Nanobody designs against a Doudnabacteria nucleotidyl transferase domain

The binder covers a surface of helices, strands and loops on a polymerase nucleotidyl transferase domain-containing protein from Candidatus Doudnabacteria, where hydrophobic patches lie among acidic side chains. All structures and outcomes here come from computational prediction, and none is measured experimentally.

Target: MLTLEEIKKRAIPILKKNDVEFAGIFGSYARGEAGPDSDVDLIVRFGKSANEKSLLDIIHLENELTDAFGTKTDLATEDELHPMIKPQVEKDLVPIYGKR

Starting nanobody: QVQLVESGGGLVQAGGSLRLSCAASGRTISTYNMGWFRQAPGKEREFVAAISRRFGSTYYADSVKGRFTISRDNAKNTVYLQMNSLKPEDTAVYYCAAGSSSVYKLLLGIDIDYWGQGTQVTVSS

The two are predicted to dock like this:
């Protein structure tokens, strides 16, 4: 099981390569409750290339992060969050890269 | 093991509404991304709508945005597709799908763990 600092260290070069402007962790890793079965839950916002990203680009990023972490990564883009869920996610979110 | 059973299909006039249900047995759907696909005669199965397991995010094909709504009721272990303002082009067999992988893979119809048997929706003009 990775520490949050290890997740940050491994994620940053991948996030930069993929034009991610901001990323944060939420869920069990953000709450300090992660176990061996826990997925890494990431929220990202893309930079200038955001409107050029395809589903395959997002899957590729998710796969790269999964490979780097050695555990499953669930990715969401910030604009896909349901309005009713968004306040709770923003409250619990632990930034790992870029500016909010 | 999960089994998915769709219901609520039928014949409806254009402009009408239907609500599809997908009842799951075996395991709770709370651990799956859930989706709806459809296949018209002579066409490939296509994505319609999905709801993510973790974020509650919903996704829709452009052709159904604003008319269809996916939702889930974990207490009933059921996913719904509310279909409003139906058009003849919506005529198809509708399939429920469950995936434990990425929701983005589910949107592409890949890495689907379970498929339902389908329910026919026919929209007359």
């Amino acid at each position: 099981m990775l520490t949050l600092e290890e997740i940050k260290k491994r994620a940053i070069p991948i996030l930069k390569k993929n034009d991610v402007e901001f990323a944060g962790i939420f869920g069990s890793y953000a709450r300090g409750e992660a176990g061996p079965d826990s997925d890494v839950d990431l929220i990202v916002r893309f930079g200038k290339s955001a409107n050029e990203k395809s589903l395959l680009d997002i899957i590729h990023l998710e796969n790269e992060l999964t490979d780097a972490f050695g555990t499953k990564t669930d990715l969401a883009t910030e604009d896909e969050l349901h309005p009713m869920i968004k306040p709770q996610v923003e409250k619990d979110l632990v930034p790992i890269y870029g500016k909010r | 093991q999960v089994q998915l059973v769709e219901s609520g299909g039928g014949l409806v006039q254009a402009g009408g509404s239907l609500r599809l249900s997908c009842a799951a047995s075996g395991r709770t759907i709370s651990t799956y991304n859930m989706g709806w696909f459809r296949q018209a005669p002579g066409k490939e199965r296509e994505f319609v709508a999905a709801i993510s397991r973790r974020f509650g995010s919903t996704y829709y094909a452009d052709s159904v945005k604003g008319r269809f709504t996916i939702s889930r009721d974990n207490a009933k272990n059921t996913v719904y597709l509310q279909m409003n303002s139906l058009k003849p082009e919506d005529t198809a067999v509708y399939y429920c799908a469950a995936g434990s992988s990425s929701v983005y893979k589910l949107l592409l119809g890949i890495d689907i763990d379970y498929w339902g048997q389908g329910t026919q929706v026919t929209v007359s003009s």

Numbering runs sequentially along each chain, without an antibody scheme. At the start, the binder's CDR2 loop meets target D39, D41, D74 and a patch around F26, while CDR3 lies against the target helix carrying L55, I58, I59 and E62. Each variant adds mutations to the reference, the best design so far, and is compared with it.

The variant with F55I, G56L and Y59H in CDR2 and G99A in CDR3 ranks higher and becomes the reference. Binder I55 keeps target F26, A76 and L81 and exchanges I43 for I85, which binder L56 also covers. Binder H59 touches target E80 without tyrosine's hydrogen bond, and A99 makes no lasting contact. Added hydrophobic cover may help, but no mutation is isolated.

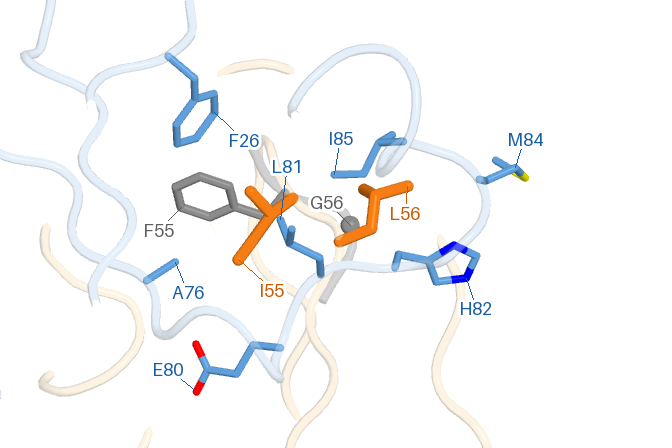
F55I and G56L near target F26, A76, L81 and I85, with old side chains gray, new ones orange and target residues blue. The close-ups each come from a single predicted structure, whose polar contacts are dashed; the text follows the consensus of the predictions, so the two can differ.

Combining R54F, I55L and S102Q ranks far lower. Binder F54 cannot form arginine's salt bridge to target D41, and the leucine at binder 55 leaves the F26 patch, only grazing target H82 and I85. These losses probably outweigh the hydrogen bond that binder Q102 adds to target N63.

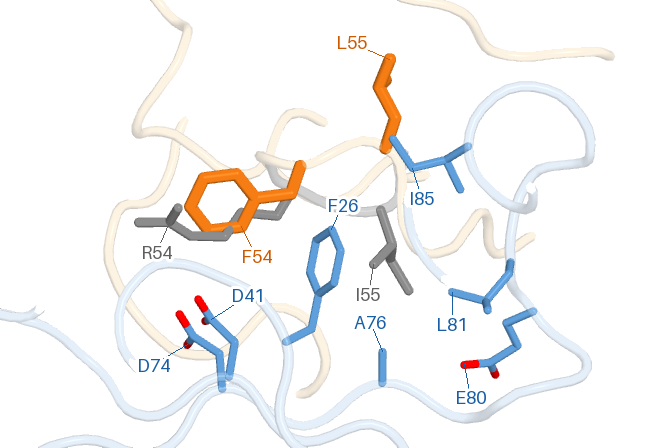
I55L and R54F near target F26, D41, D74 and A76.

I110L, in CDR3, is predicted to be harmless, ranking about level, and the reference stays. Neither side chain has a persistent contact with the target.

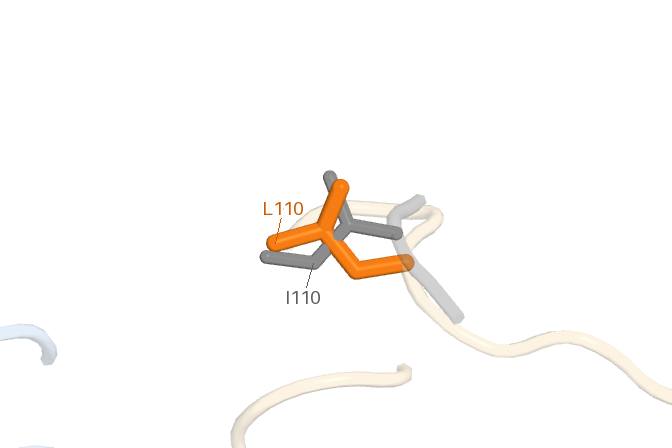
I110L, with no target residue close enough to be drawn.

Y104F is predicted to be helpful and is carried forward. The binder's ring loses its contact and hydrogen bond with target E80, keeps L55, I58, I59 and L75, and gains E62. Hydrophobic packing therefore seems to matter more than the hydroxyl in this design, though shifts in CDR2 contacts may contribute.

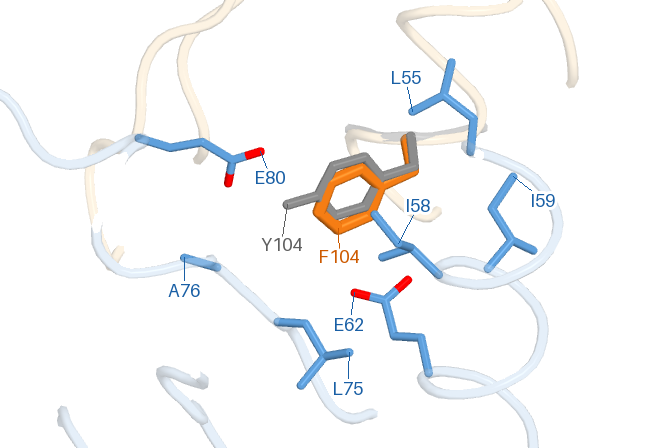
Y104F among target L55, I58, I59, E62, L75 and E80.

With S57R, the design ranks far lower. Binder R57 adds a salt bridge to target E80, which serine only touched, and reaches A76, but binder I55 loses target D41, I43 and A76. The long arginine apparently displaces its neighbor, at a cost the charge pair cannot repay.

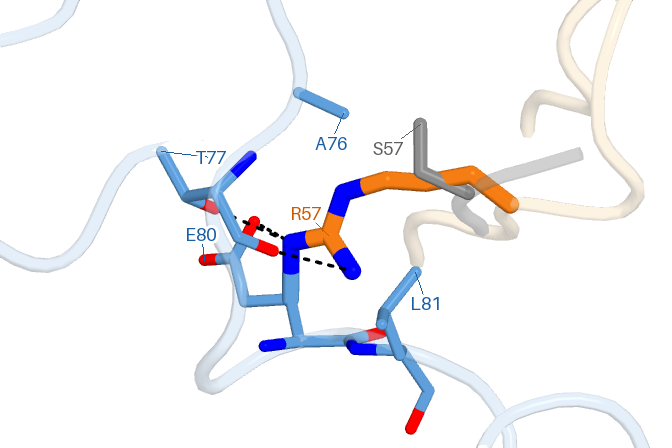
S57R beside target A76, T77, E80 and L81.

Together, L56T, S57G, F104L and L107V are predicted to be very harmful. The complex is too uncertain for new contacts to be read. The replaced residues lay against target I85, E80 and the L55 helix, so smaller side chains may weaken both loops' hold at once.

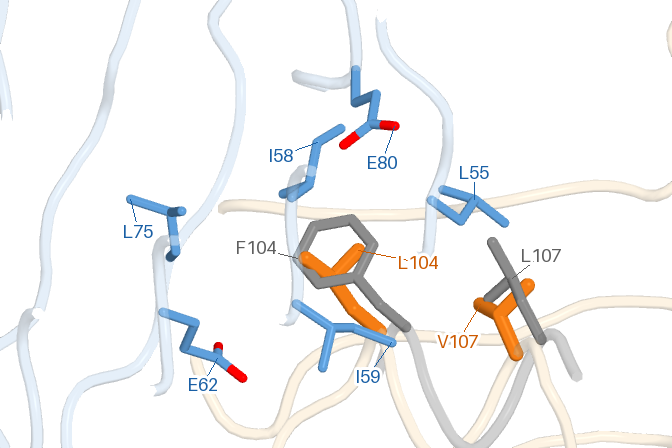
F104L and L107V near target L55, I58, I59 and L75.

A variant carrying R54L, I55F and F104Y ranks lower. Binder F55 spreads further across the hydrophobic patch, out to target V89, and Y104 regains the hydrogen bond to target E80. Binder L54, however, gives up salt bridges to target D39, D41 and D74, the likeliest cost among these changes.

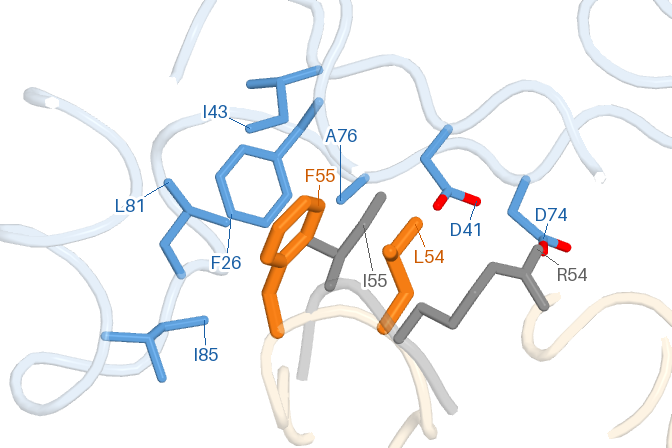
I55F and R54L near target F26, D41, I43 and D74.

R53D, L56R and L108F together rank far lower, and no reliable binding arrangement emerges. Binder R53 paired with target D74, which an aspartate could repel. Binder L56 and L108 had hydrophobic partners in target I85 and L55, so added charge or bulk there may also be responsible.

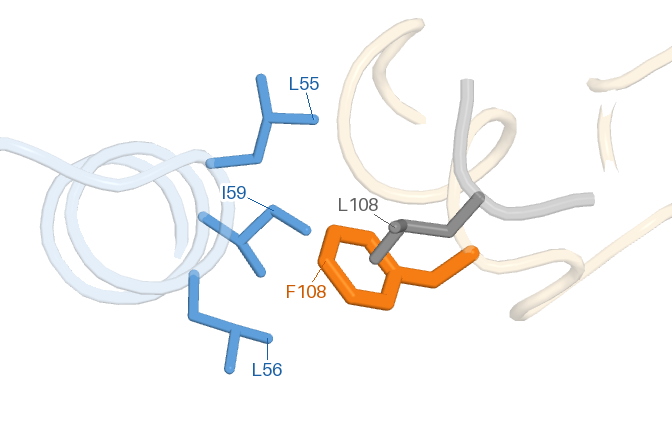
L108F near target L55, L56 and I59.

The combination of F104Y, K105V and I110L ranks higher and becomes the reference. Binder Y104 trades its contact with target E62 for hydrogen bonds to E80 and the L75 backbone. Binder V105 meets target I59 as lysine did, plausibly a better hydrophobic match, while L110 stays off the interface. Since Y104F helped earlier and I110L alone was neutral, K105V is a candidate for the gain, but it is never tested alone.

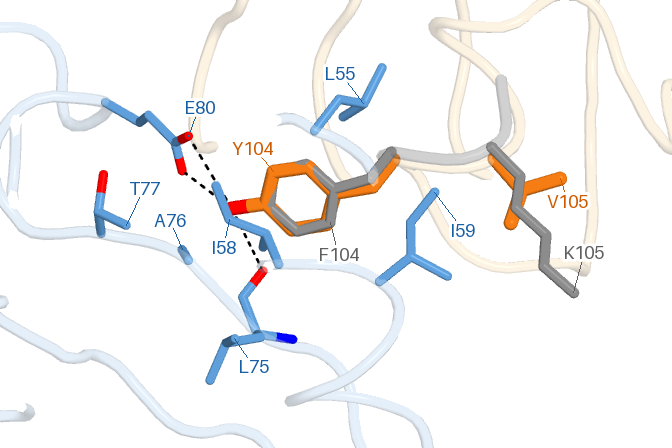
F104Y and K105V near target I58, I59, L75 and E80.

R54Y, I55T, L56S and L107I are jointly predicted to be very harmful, leaving the binder's placement unresolved. The mutations remove the arginine that paired with the target's aspartates and put polar groups where binder I55 covered target F26, I43 and A76. Either change could explain the fall.

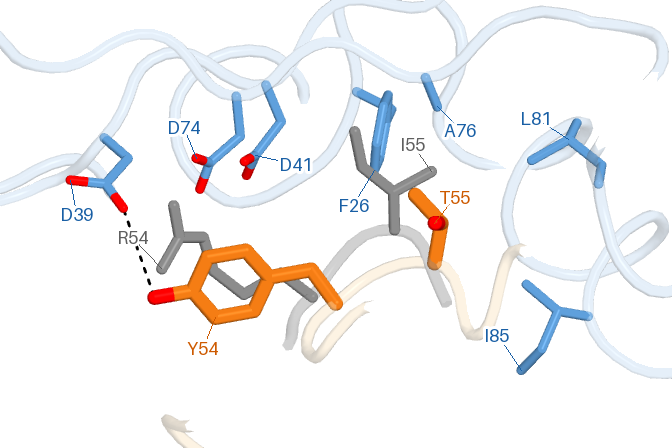
I55T and R54Y near target F26, D39, D41 and D74.

Introducing S57V, S101G, S102N and Y104K ranks far lower. Binder V57 still touches target E80, N102 keeps the hydrogen bond to target E62, and G101 loses only a glancing contact. Binder K104 gains a salt bridge to target E62 but loses packing on L75 and E80, suggesting that a charged chain replaces the ring poorly. Several CDR2 contacts also shift.

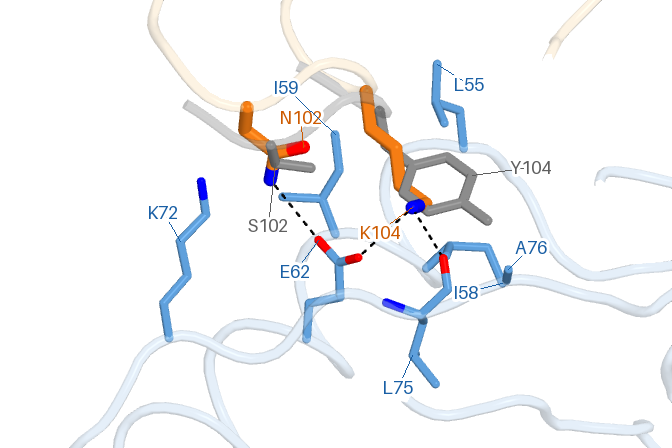
Y104K and S102N near target I58, I59, E62 and L75.

R54N alone is predicted to be harmful. A hydrogen bond to target D41 replaces the salt bridges to D39, D41 and D74, and binder I55 slips off target F26, D41 and I43. Arginine's charge and reach seem both to satisfy the acidic cluster and to position the loop.

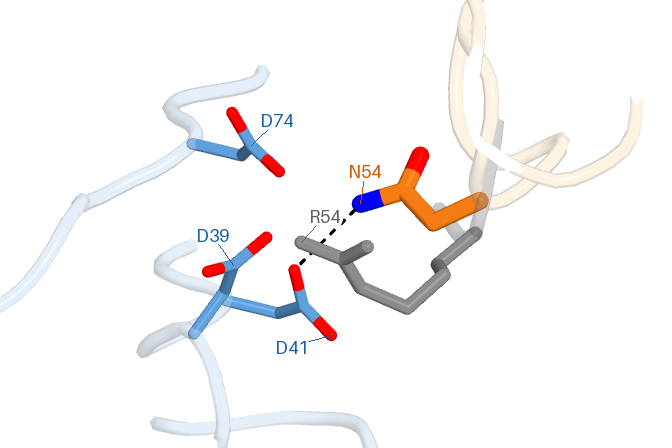
R54N facing target D39, D41 and D74.

With L56F, S57D and Y104F, the variant ranks far lower. Binder F56 rests on target I85, which leucine only brushed, and F104 loses tyrosine's hydrogen bonds. Binder D57 replaces serine against target E80, bringing like charges together. That repulsion is a plausible cause, especially as Y104F was favorable earlier, but it is not isolated.

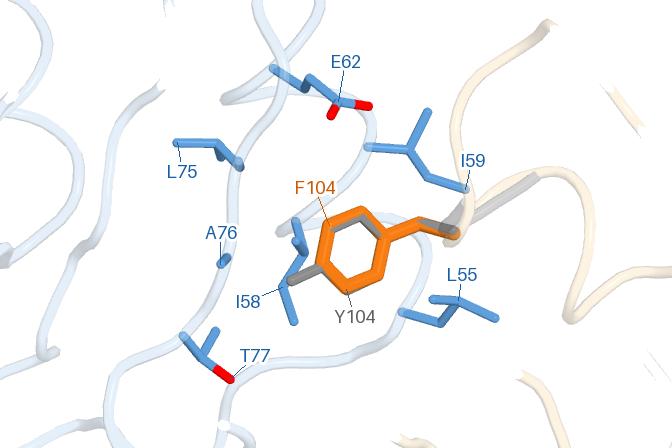
Y104F near target L55, I58, I59 and L75.

R53N, Y104S and L107F together are predicted to be very harmful, and the model finds no dependable complex. Asparagine cannot keep the salt bridge to target D74, serine is too small to cover the ring's site, and phenylalanine may crowd target L55.

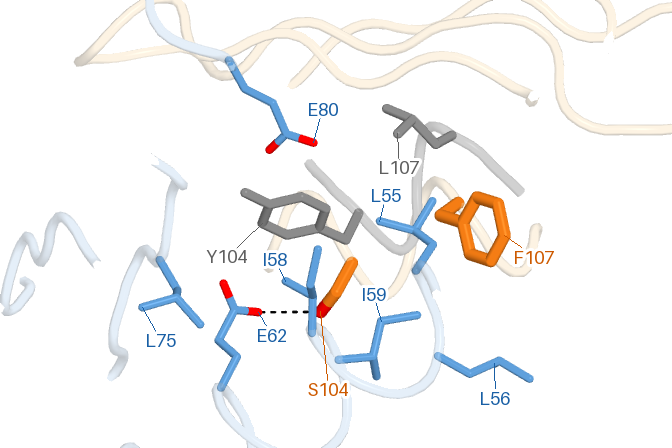
Y104S and L107F near target L55, I58, I59 and L75.

On its own, Y104P ranks far lower. Proline keeps target I58 and I59 but loses L55, L75, E80 and the hydrogen bonds, while binder R54 loses its salt bridge to target D74. The missing aromatic ring probably matters, and proline may also distort the loop.

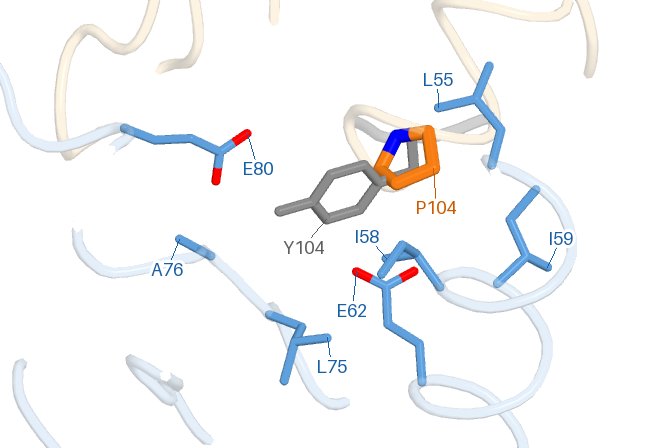
Y104P among target L55, I58, I59, L75 and E80.

I55A ranks lower. Alanine leaves target F26, D41, I43 and A76 and only skims H82 and I85. Binder L56 moves onto target F26, I43 and A76, apparently an incomplete substitute for isoleucine.

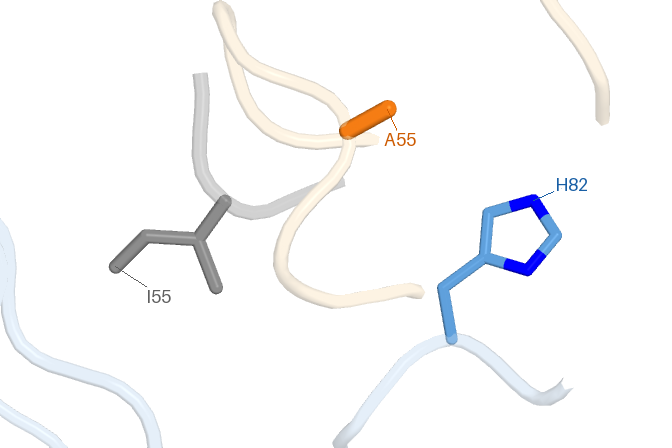
I55A near target H82, with the old binder laid onto the new pose.

The best design overall carries F55I, G56L, Y59H, G99A, K105V and I110L, with binder position 104 back at tyrosine. It ranks far higher than the start, and its interface is predicted with confidence.

Final nanobody: QVQLVESGGGLVQAGGSLRLSCAASGRTISTYNMGWFRQAPGKEREFVAAISRRILSTHYADSVKGRFTISRDNAKNTVYLQMNSLKPEDTAVYYCAAASSSVYVLLLGLDIDYWGQGTQVTVSS

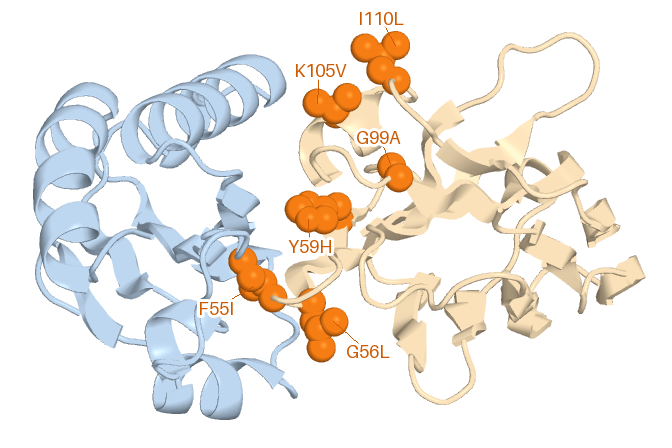
The final complex, with the target pale blue, the binder pale orange and side chains that differ from the start as orange spheres.

For this target, the predictions favor arginine at binder 54 against target D39, D41 and D74, a substantial hydrophobic side chain at 55, with isoleucine best supported, over target F26, I43 and A76, and an aromatic ring at 104 against target L55, I58, I59 and L75. Both tyrosine and phenylalanine serve at 104. They also favor keeping the small serine at binder 57 beside target E80. With weaker evidence from combined mutations, they support arginine at binder 53, leucine at 56, and aliphatic residues at 105, 107 and 108 along the target helix. They argue against neutralizing binder 54, shrinking 55, removing the ring at 104, placing acids beside the target's acids, or adding a salt bridge at the expense of hydrophobic packing.